The target is protein E6 of Omegapapillomavirus 1. The site covered by the minibinder is broad, taking in a helical face, a lysine-rich patch of loops and strands, and several exposed aromatic side chains.

Target sequence: MAENPRSVRDLCLELDIEVGHLNLNCVYCKKWLSASDKGAFDRKCLKLIWKKGFPYGVCALCLYYNLQVSLWRHFRRSAYGLTLEKETGIPLGDLLIRCMQCGKILLAEEKVVMVEEGTRFHNVCGVWRGQCLMCSAGVYF

Starting binder, 63 residues with three helices: MTEEEMIAEMARRRRGGSVELTERYLEAFDAVLNNPDAEFPDEEDEDDREYQRQFRRFYRRRQ

Predicted complex (target, then binder):
């Protein structure tokens, strides 16, 4: 069985095309991902969804809506970073945590900032989420 | 924006989209986000079929 590529980059390599020539649908809205969406998809380490042998991604806006709805519906609790380390047995710097707003994987220094500032992480459907520096700096909420 | 408004907006962005279908996609995506091998619904609409037809035509050599 042939392996399906999981990134936009790998898909383009398999199809022998440049990313600008790839028309990739968002799984939610069925619109083509913008150039910005395609770049952000790979930078966030998101994986392509294959439906009936055809690839789908997610645009930044639909990703944001998904994360917010999931937070509202599946929030379990919040905790400080030291508590996360104690409960998981994994050092905070090694724990994979996505931003609850934009979905990027937090850098170790971003997790350290959350600890130093006393910002709590949120457990959503059994998975810990945080806030990246960009969203904390550019978010007016 | 409220949860209900976000779901309604996501549903509106799809041709013939429904809140109910959007909610099923939301749950499936949460699973896929945590495990890329998790199943996603195979349901398709006319937009899916048109996309798939165009994709196959344009990238036919790489099937």
């Amino acid at each position: 069985m042939a392996e399906n590529p999981r990134s936009v980059r790998d898909l383009c390599l398999e199809l022998d095309i440049e990313v600008g020539h790839l028309n990739l649908n968002c799984v939610y809205c069925k619109k083509w991902l913008s150039a910005s969406d395609k770049g952000a998809f790979d930078r966030k380490c998101l994986k392509l969804i294959w439906k009936k042998g055809f690839p789908y991604g997610v645009c930044a806006l639909c990703l944001y809506y998904n994360l917010q709805v999931s937070l509202w519906r599946h929030f379990r609790r919040s905790a400080y970073g030291l508590t996360l380390e104690k409960e998981t047995g994994i050092p905070l710097g090694d724990l994979l945590i996505r931003c609850m707003q934009c979905g990027k994987i937090l850098l170790a220094e971003e997790k350290v900032v959350m600890v130093e500032e006393g910002t709590r992480f949120h457990n959503v459907c059994g998975v810990w989420r945080g806030q990246c520096l960009m969203c904390s700096a550019g978010v007016y909420f | 924006m409220t949860e209900e408004e976000m779901i309604a907006e996501m549903a509106r962005r799809r041709r013939g989209g429904s809140v109910e279908l959007t909610e099923r996609y939301l749950e499936a995506f949460d699973a896929v986000l945590n495990n890329p091998d998790a199943e996603f619904p195979d349901e398709e609409d006319e937009d899916d079929r048109e996309y798939q037809r165009q994709f196959r035509r344009f990238y036919r050599r790489r099937q």

All structures and binding effects here are computed rather than measured, and they may be mistaken. Each design is compared with the baseline, the best binder so far, and every swap is made in the binder.

What does histidine in place of Gln52 do in the third helix?

Prediction: Computed affinity increases, and this design becomes the baseline. Like glutamine, histidine rests against the target's Phe54 and hydrogen-bonds to its Tyr56. A flat ring may suit these aromatic neighbours better while preserving the polar link, although contacts also shift in the binder's other helices.

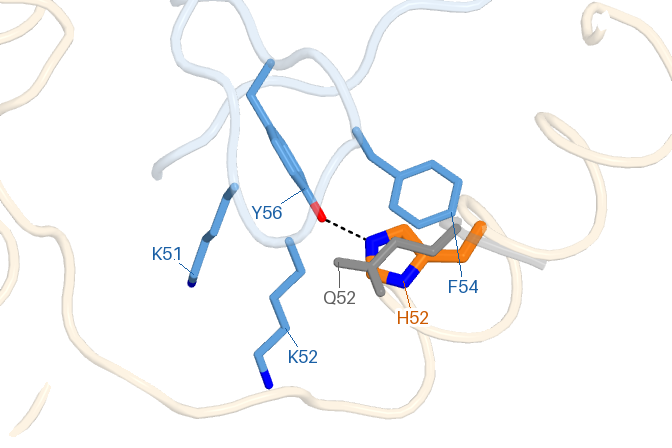
Histidine (orange) in place of Gln52 (gray), with target residues Lys51, Lys52, Phe54 and Tyr56 in blue. The close-ups each come from a single predicted structure, whose polar contacts are dashed; the discussion ignores those that don't recur across predictions.

How does histidine in place of Tyr51, one position earlier, fare?

Prediction: The design scores level with the baseline, so tyrosine stays. Both rings touch the target's Asn25 and Tyr56 and hydrogen-bond to the backbone of its Pro55. Histidine gives up contact with target Leu24 but adds a hydrogen bond to Asn25, plausibly an even trade.

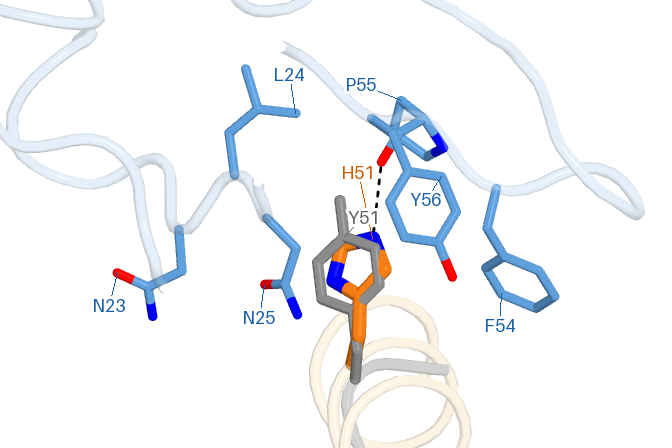
Histidine in place of Tyr51, near target Leu24, Asn25, Pro55 and Tyr56.

What about tryptophan in place of Arg13, in the first helix?

Prediction: Modelled affinity decreases sharply. Tryptophan lies against the target's Cys29, Leu61, Cys62 and Tyr65, as arginine does, but the backbone hydrogen bond with target Lys31 disappears. The rigid ring system may be unable to settle where the slender, flexible arginine fits.

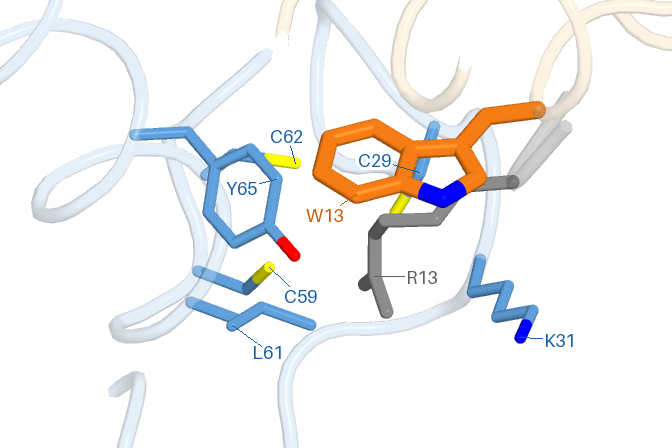
Tryptophan in place of Arg13, with target Cys29, Lys31, Leu61, Cys62 and Tyr65.

What follows from glutamate in place of Asp48, in the third helix?

Prediction: This design scores below the baseline. The longer acid keeps the salt bridge to target Lys30 and the hydrogen bond to target Tyr56, and adds a salt bridge to target Lys51. However, neither it nor the binder's Asp47 still packs against Lys30, so close fit may matter more than another charge pair.

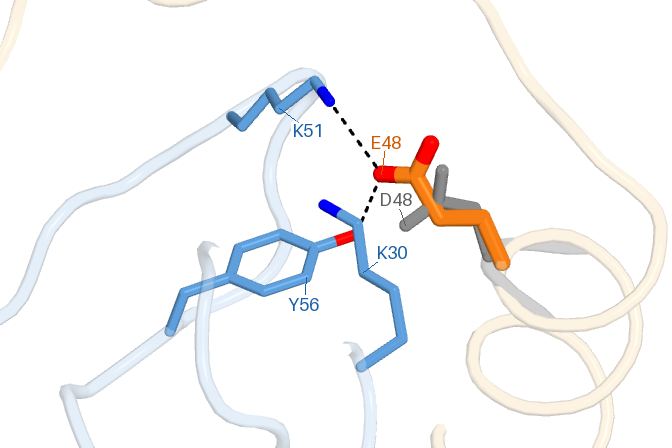
Glutamate in place of Asp48, among target Lys30, Lys51 and Tyr56.

What happens with asparagine in place of Asp37, lysine in place of Gln54 and asparagine in place of Arg62?

Prediction: Expected affinity decreases. In the binder's loops, position 37 loses its salt bridge to target Arg6, and position 62 no longer meets target Glu14. Position 54, in the third helix, only grazes target Trp32 either way. The lost charge pair is a plausible cause, but the swaps cannot be judged separately.

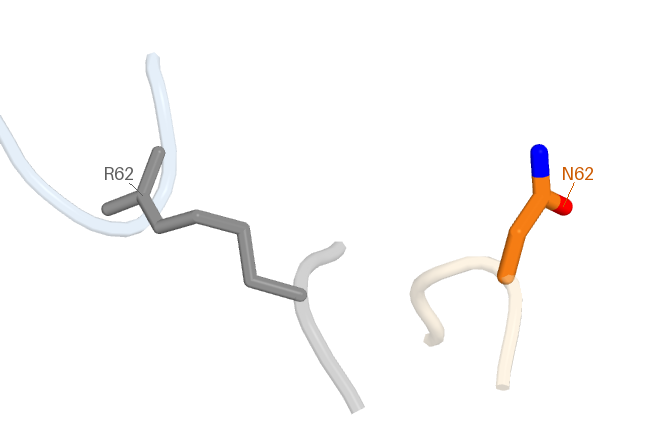
Asparagine in place of Arg62, with the old binder overlaid on the new pose and no target residue near enough to draw.

Does leucine in place of Met1, at the start of the chain, make a difference?

Prediction: The swap scores below the baseline. Methionine just brushes the target's Trp72, and leucine is similarly loose against its Tyr65 and Trp72, which explains little. Farther away, the binder's Val32 loses a backbone hydrogen bond with target Lys47 while contacts to target Tyr28 return, suggesting a subtle change in seating.

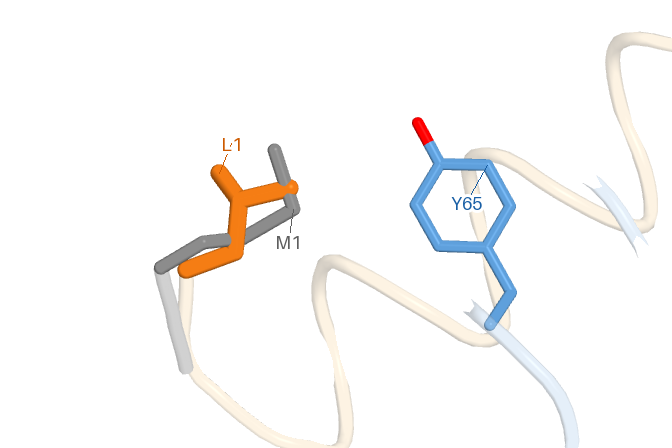
Leucine in place of Met1, beside target Tyr65.

What is the effect of glutamine in place of Asp45, in the loop before the third helix?

Prediction: Computed affinity increases, and Gln45 joins His52 in the baseline. Aspartate has only a glancing contact with target Lys30, and glutamine has no lasting partner, so local contacts do not explain the gain. It may be indirect: in the binder's second helix, Phe29 now leans on target Ser70 and Asp30 hydrogen-bonds to it.

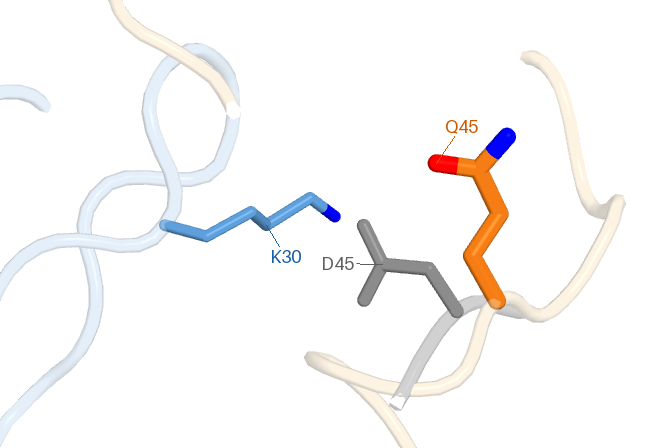
Glutamine in place of Asp45, with target Lys30.

How does the binder respond to proline in place of Arg14, just after the first helix?

Prediction: It scores below the baseline, and arginine stays. Proline keeps contact with the target's Cys29 and Lys30 and removes a positive charge close to that lysine. But the binder's neighbouring Arg13 comes away from target Leu61 and Tyr65, so in this setting a stiffer backbone may cost more than the relief from repulsion is worth.

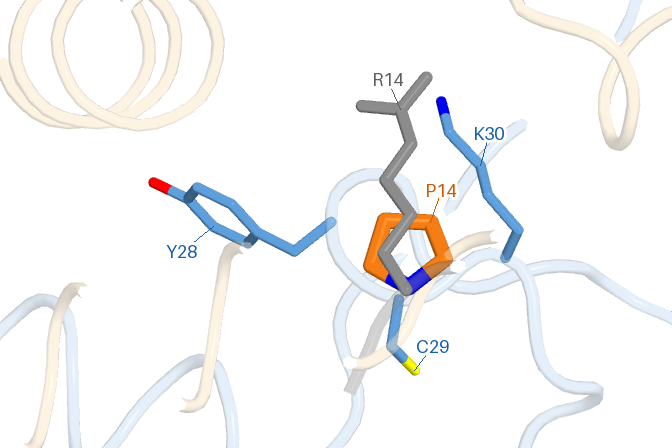
Proline in place of Arg14, next to target Tyr28, Cys29 and Lys30.

And if proline in place of Arg14 comes with isoleucine in place of Met6 and methionine in place of Phe40?

Prediction: Modelled affinity increases, and all three swaps enter the baseline. In the first helix, Ile6 covers the same target residues as methionine: Tyr65, Gln68, Val69 and Trp72. Pro14 again removes the like charge near target Lys30. In the long loop, Met40 holds on to target Val27 and Tyr28 but lets go of Ile49. Since proline alone scores lower, its partners probably supply or enable the gain, though neither can be singled out.

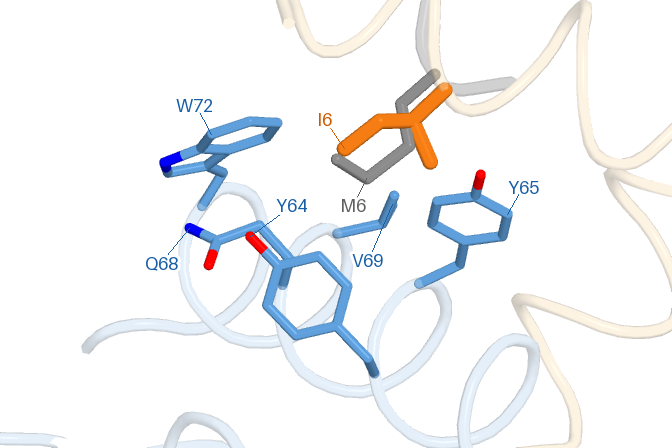
Isoleucine in place of Met6, with target Tyr65, Gln68, Val69 and Trp72.

What comes of leucine in place of Glu23, tryptophan in place of Tyr25 and proline in place of Glu44?

Prediction: The design scores far below the baseline. In the second helix, Leu23 touches target Arg73 but cannot form glutamate's salt bridge. Trp25 gains packing and a backbone hydrogen bond, yet lacks tyrosine's hydrogen bonds to target Lys30 and Lys51. Pro44 loses a faint loop contact with target Lys52. Trading polar partners for bulk may be the trouble, though no swap is isolated.

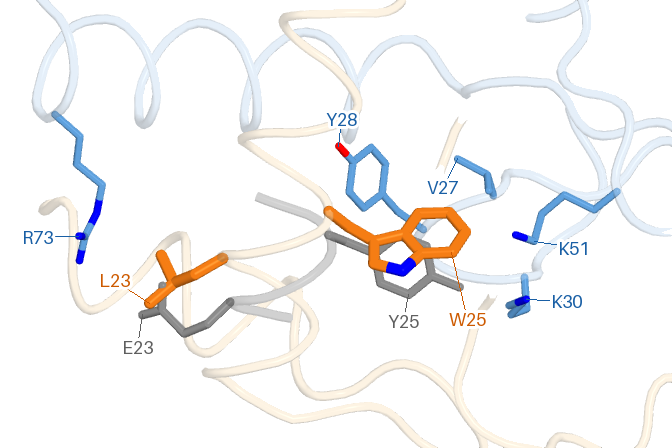
Tryptophan in place of Tyr25 and leucine in place of Glu23, with target Val27, Tyr28, Lys30, Lys51 and Arg73.

Where does serine in place of Pro14 leave the design?

Prediction: Expected affinity is essentially unchanged, and proline remains. Serine touches target Cys29 but not Lys30, while the binder's Arg13 regains contact with target Cys62 and Tyr65. The proline ring itself therefore seems dispensable in this loop.

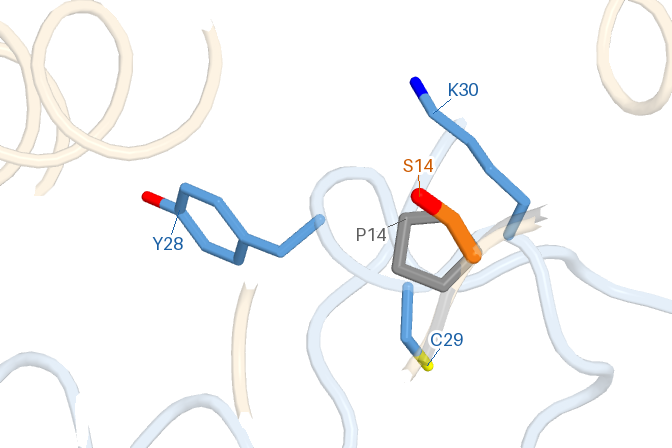
Serine in place of Pro14, near target Tyr28, Cys29 and Lys30.

What does histidine in place of Gln54 bring to the third helix?

Prediction: Computed affinity decreases steeply. Glutamine only skims target Trp32, whereas histidine lies against target Asn23 and hydrogen-bonds to its backbone. That local gain does not explain the result. Elsewhere, hydrogen bonds from binder Arg13 to target Lys31 and from binder Tyr25 to target Lys30 vanish, so the new contact may come at the expense of the wider fit.

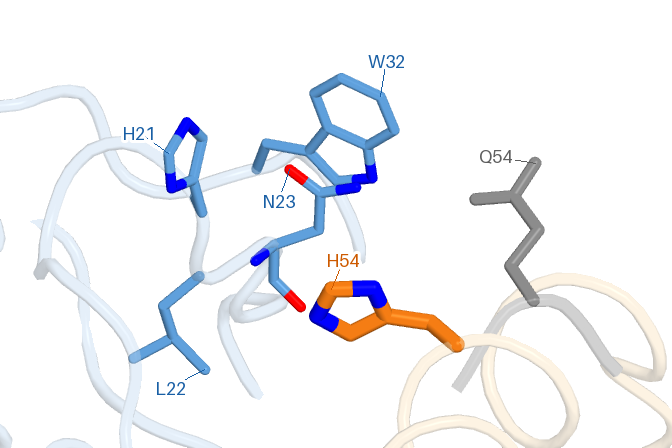
Histidine in place of Gln54, with target His21, Leu22, Asn23 and Trp32.

How do methionine in place of Glu3, isoleucine in place of Leu33 and valine in place of Asp47, one in each helix, fare together?

Prediction: They score far below the baseline. Met3 loses glutamate's contact with target Trp72 and its salt bridge to target Arg73. Ile33 keeps target Arg98 and adds Leu46, while Val47 meets target Phe54 instead of Lys30. Removing acids beside positive target residues is a likely cost, but each swap's share is unknown.

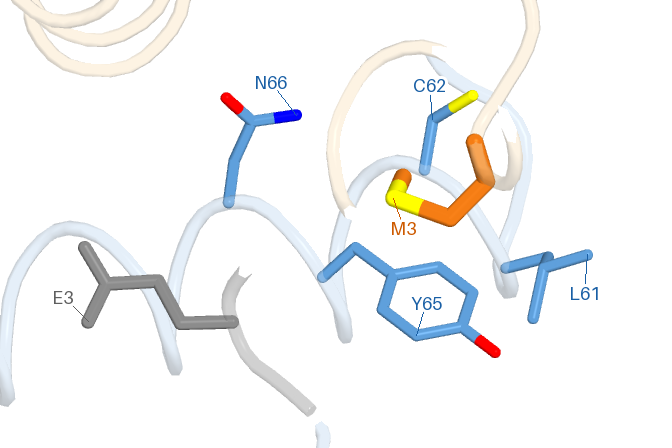
Methionine in place of Glu3, with the old binder overlaid on the new pose and target Leu61, Cys62, Tyr65 and Asn66 drawn.

What if the first helix carries aspartate in place of Glu3, arginine in place of Ile6 and threonine in place of Arg13?

Prediction: Modelled affinity decreases greatly, and the binder shifts on the target. None of the new residues finds a stable contact, whereas the old ones span the target from Trp72 and Arg73 past Tyr65 to Cys29 and Lys31. Shorter side chains, combined with a charge at a largely hydrophobic patch, probably loosen this helix's hold.

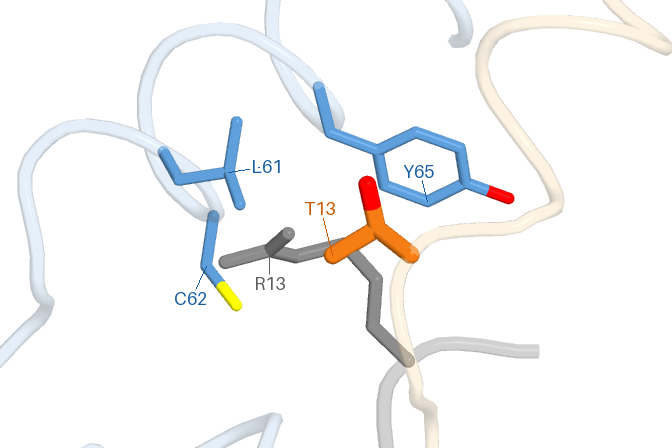
Threonine in place of Arg13, with the old binder overlaid on the new pose and target Leu61, Cys62 and Tyr65 drawn.

What changes with phenylalanine in place of Tyr25, in the second helix?

Prediction: The design scores far below the baseline. Only a hydroxyl group is removed, but the hydrogen bonds to target Lys30 and Lys51 go with it. The ring, which in the baseline rests on target Tyr28, now hardly reaches it. The hydroxyl appears both to engage the lysines and to hold the ring in position.

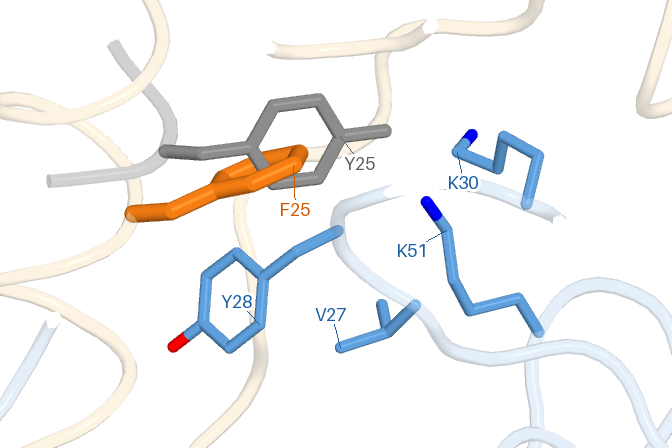
Phenylalanine in place of Tyr25, with target Val27, Tyr28, Lys30 and Lys51.

How about arginine in place of Glu44, in the long loop?

Prediction: Expected affinity decreases by a wide margin. Glutamate makes only slight contact with target Lys52, and arginine has no persistent partner. The binder's nearby Pro41 also loses its backbone hydrogen bond to target Lys51. A positive charge near these lysines may disturb the loop without touching them.

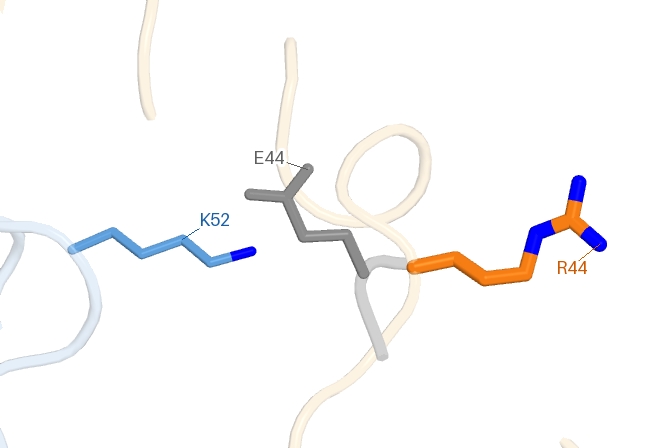
Arginine in place of Glu44, with target Lys52.

What does glutamate in place of Asp48 do on the present baseline?

Prediction: This time it scores far below the baseline. Glutamate retains the packing and salt bridge with target Lys30 and the hydrogen bond to target Tyr56, and also presses against that tyrosine. These contacts do not account for the drop, but both tests of this swap suggest that the shorter acid fits better.

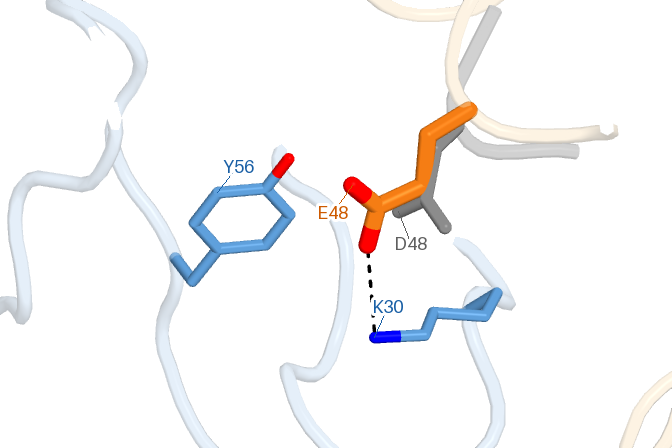
Glutamate in place of Asp48, beside target Lys30 and Tyr56.

What results from serine in place of Met40, in the long loop?

Prediction: Computed affinity decreases sharply. Methionine lies against the target's Val27 and Tyr28, but with serine the binder cannot be placed reliably, so its new contacts are unknown. A small polar side chain probably fails to cover a surface that methionine and phenylalanine both reach.

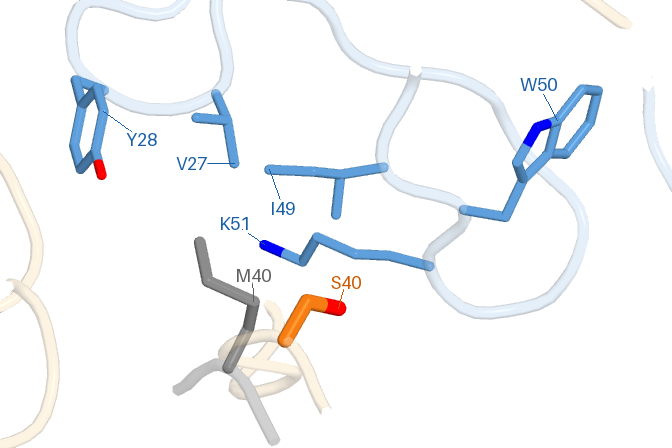
Serine in place of Met40, with target Val27, Tyr28, Ile49, Trp50 and Lys51.

Which design is best overall?

It is the one carrying Ile6, Pro14, Met40, Gln45 and His52. It scores far above the starting binder, and its interface is modelled with confidence.

Final sequence: MTEEEIIAEMARRPRGGSVELTERYLEAFDAVLNNPDAEMPDEEQEDDREYHRQFRRFYRRRQ

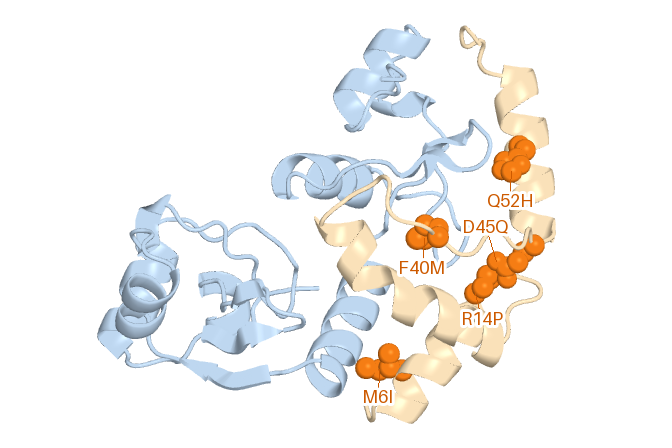
The whole final complex, with the target in pale blue, the binder in pale orange and the side chains that differ from the start as orange spheres.

What does this target want from a binder?

Along the target's helical face, the predictions favor a hydrophobic side chain at binder position 6, arginine over tryptophan at 13, and acids at 3 and 23 facing target Arg73. The evidence for positions 3, 6 and 23 comes only from combined swaps. Around the target's Tyr28, Lys30 and Lys51, they favor tyrosine with its hydroxyl at binder position 25, a sizeable nonpolar residue at 40 and aspartate at 48. Near the target's Phe54 and Tyr56, they favor rings that can hydrogen-bond: histidine at binder position 52, and tyrosine or histidine at 51. In the binder's loops, glutamine is preferred to aspartate at 45, and either proline or serine serves at 14.

The predictions argue against a positive charge at binder position 44, a longer acid at 48, serine at 40, histidine at 54 and leucine at 1. They also caution against removing acids that face the target's lysines and arginines, and against adding a local contact at the expense of hydrogen bonds elsewhere in the interface.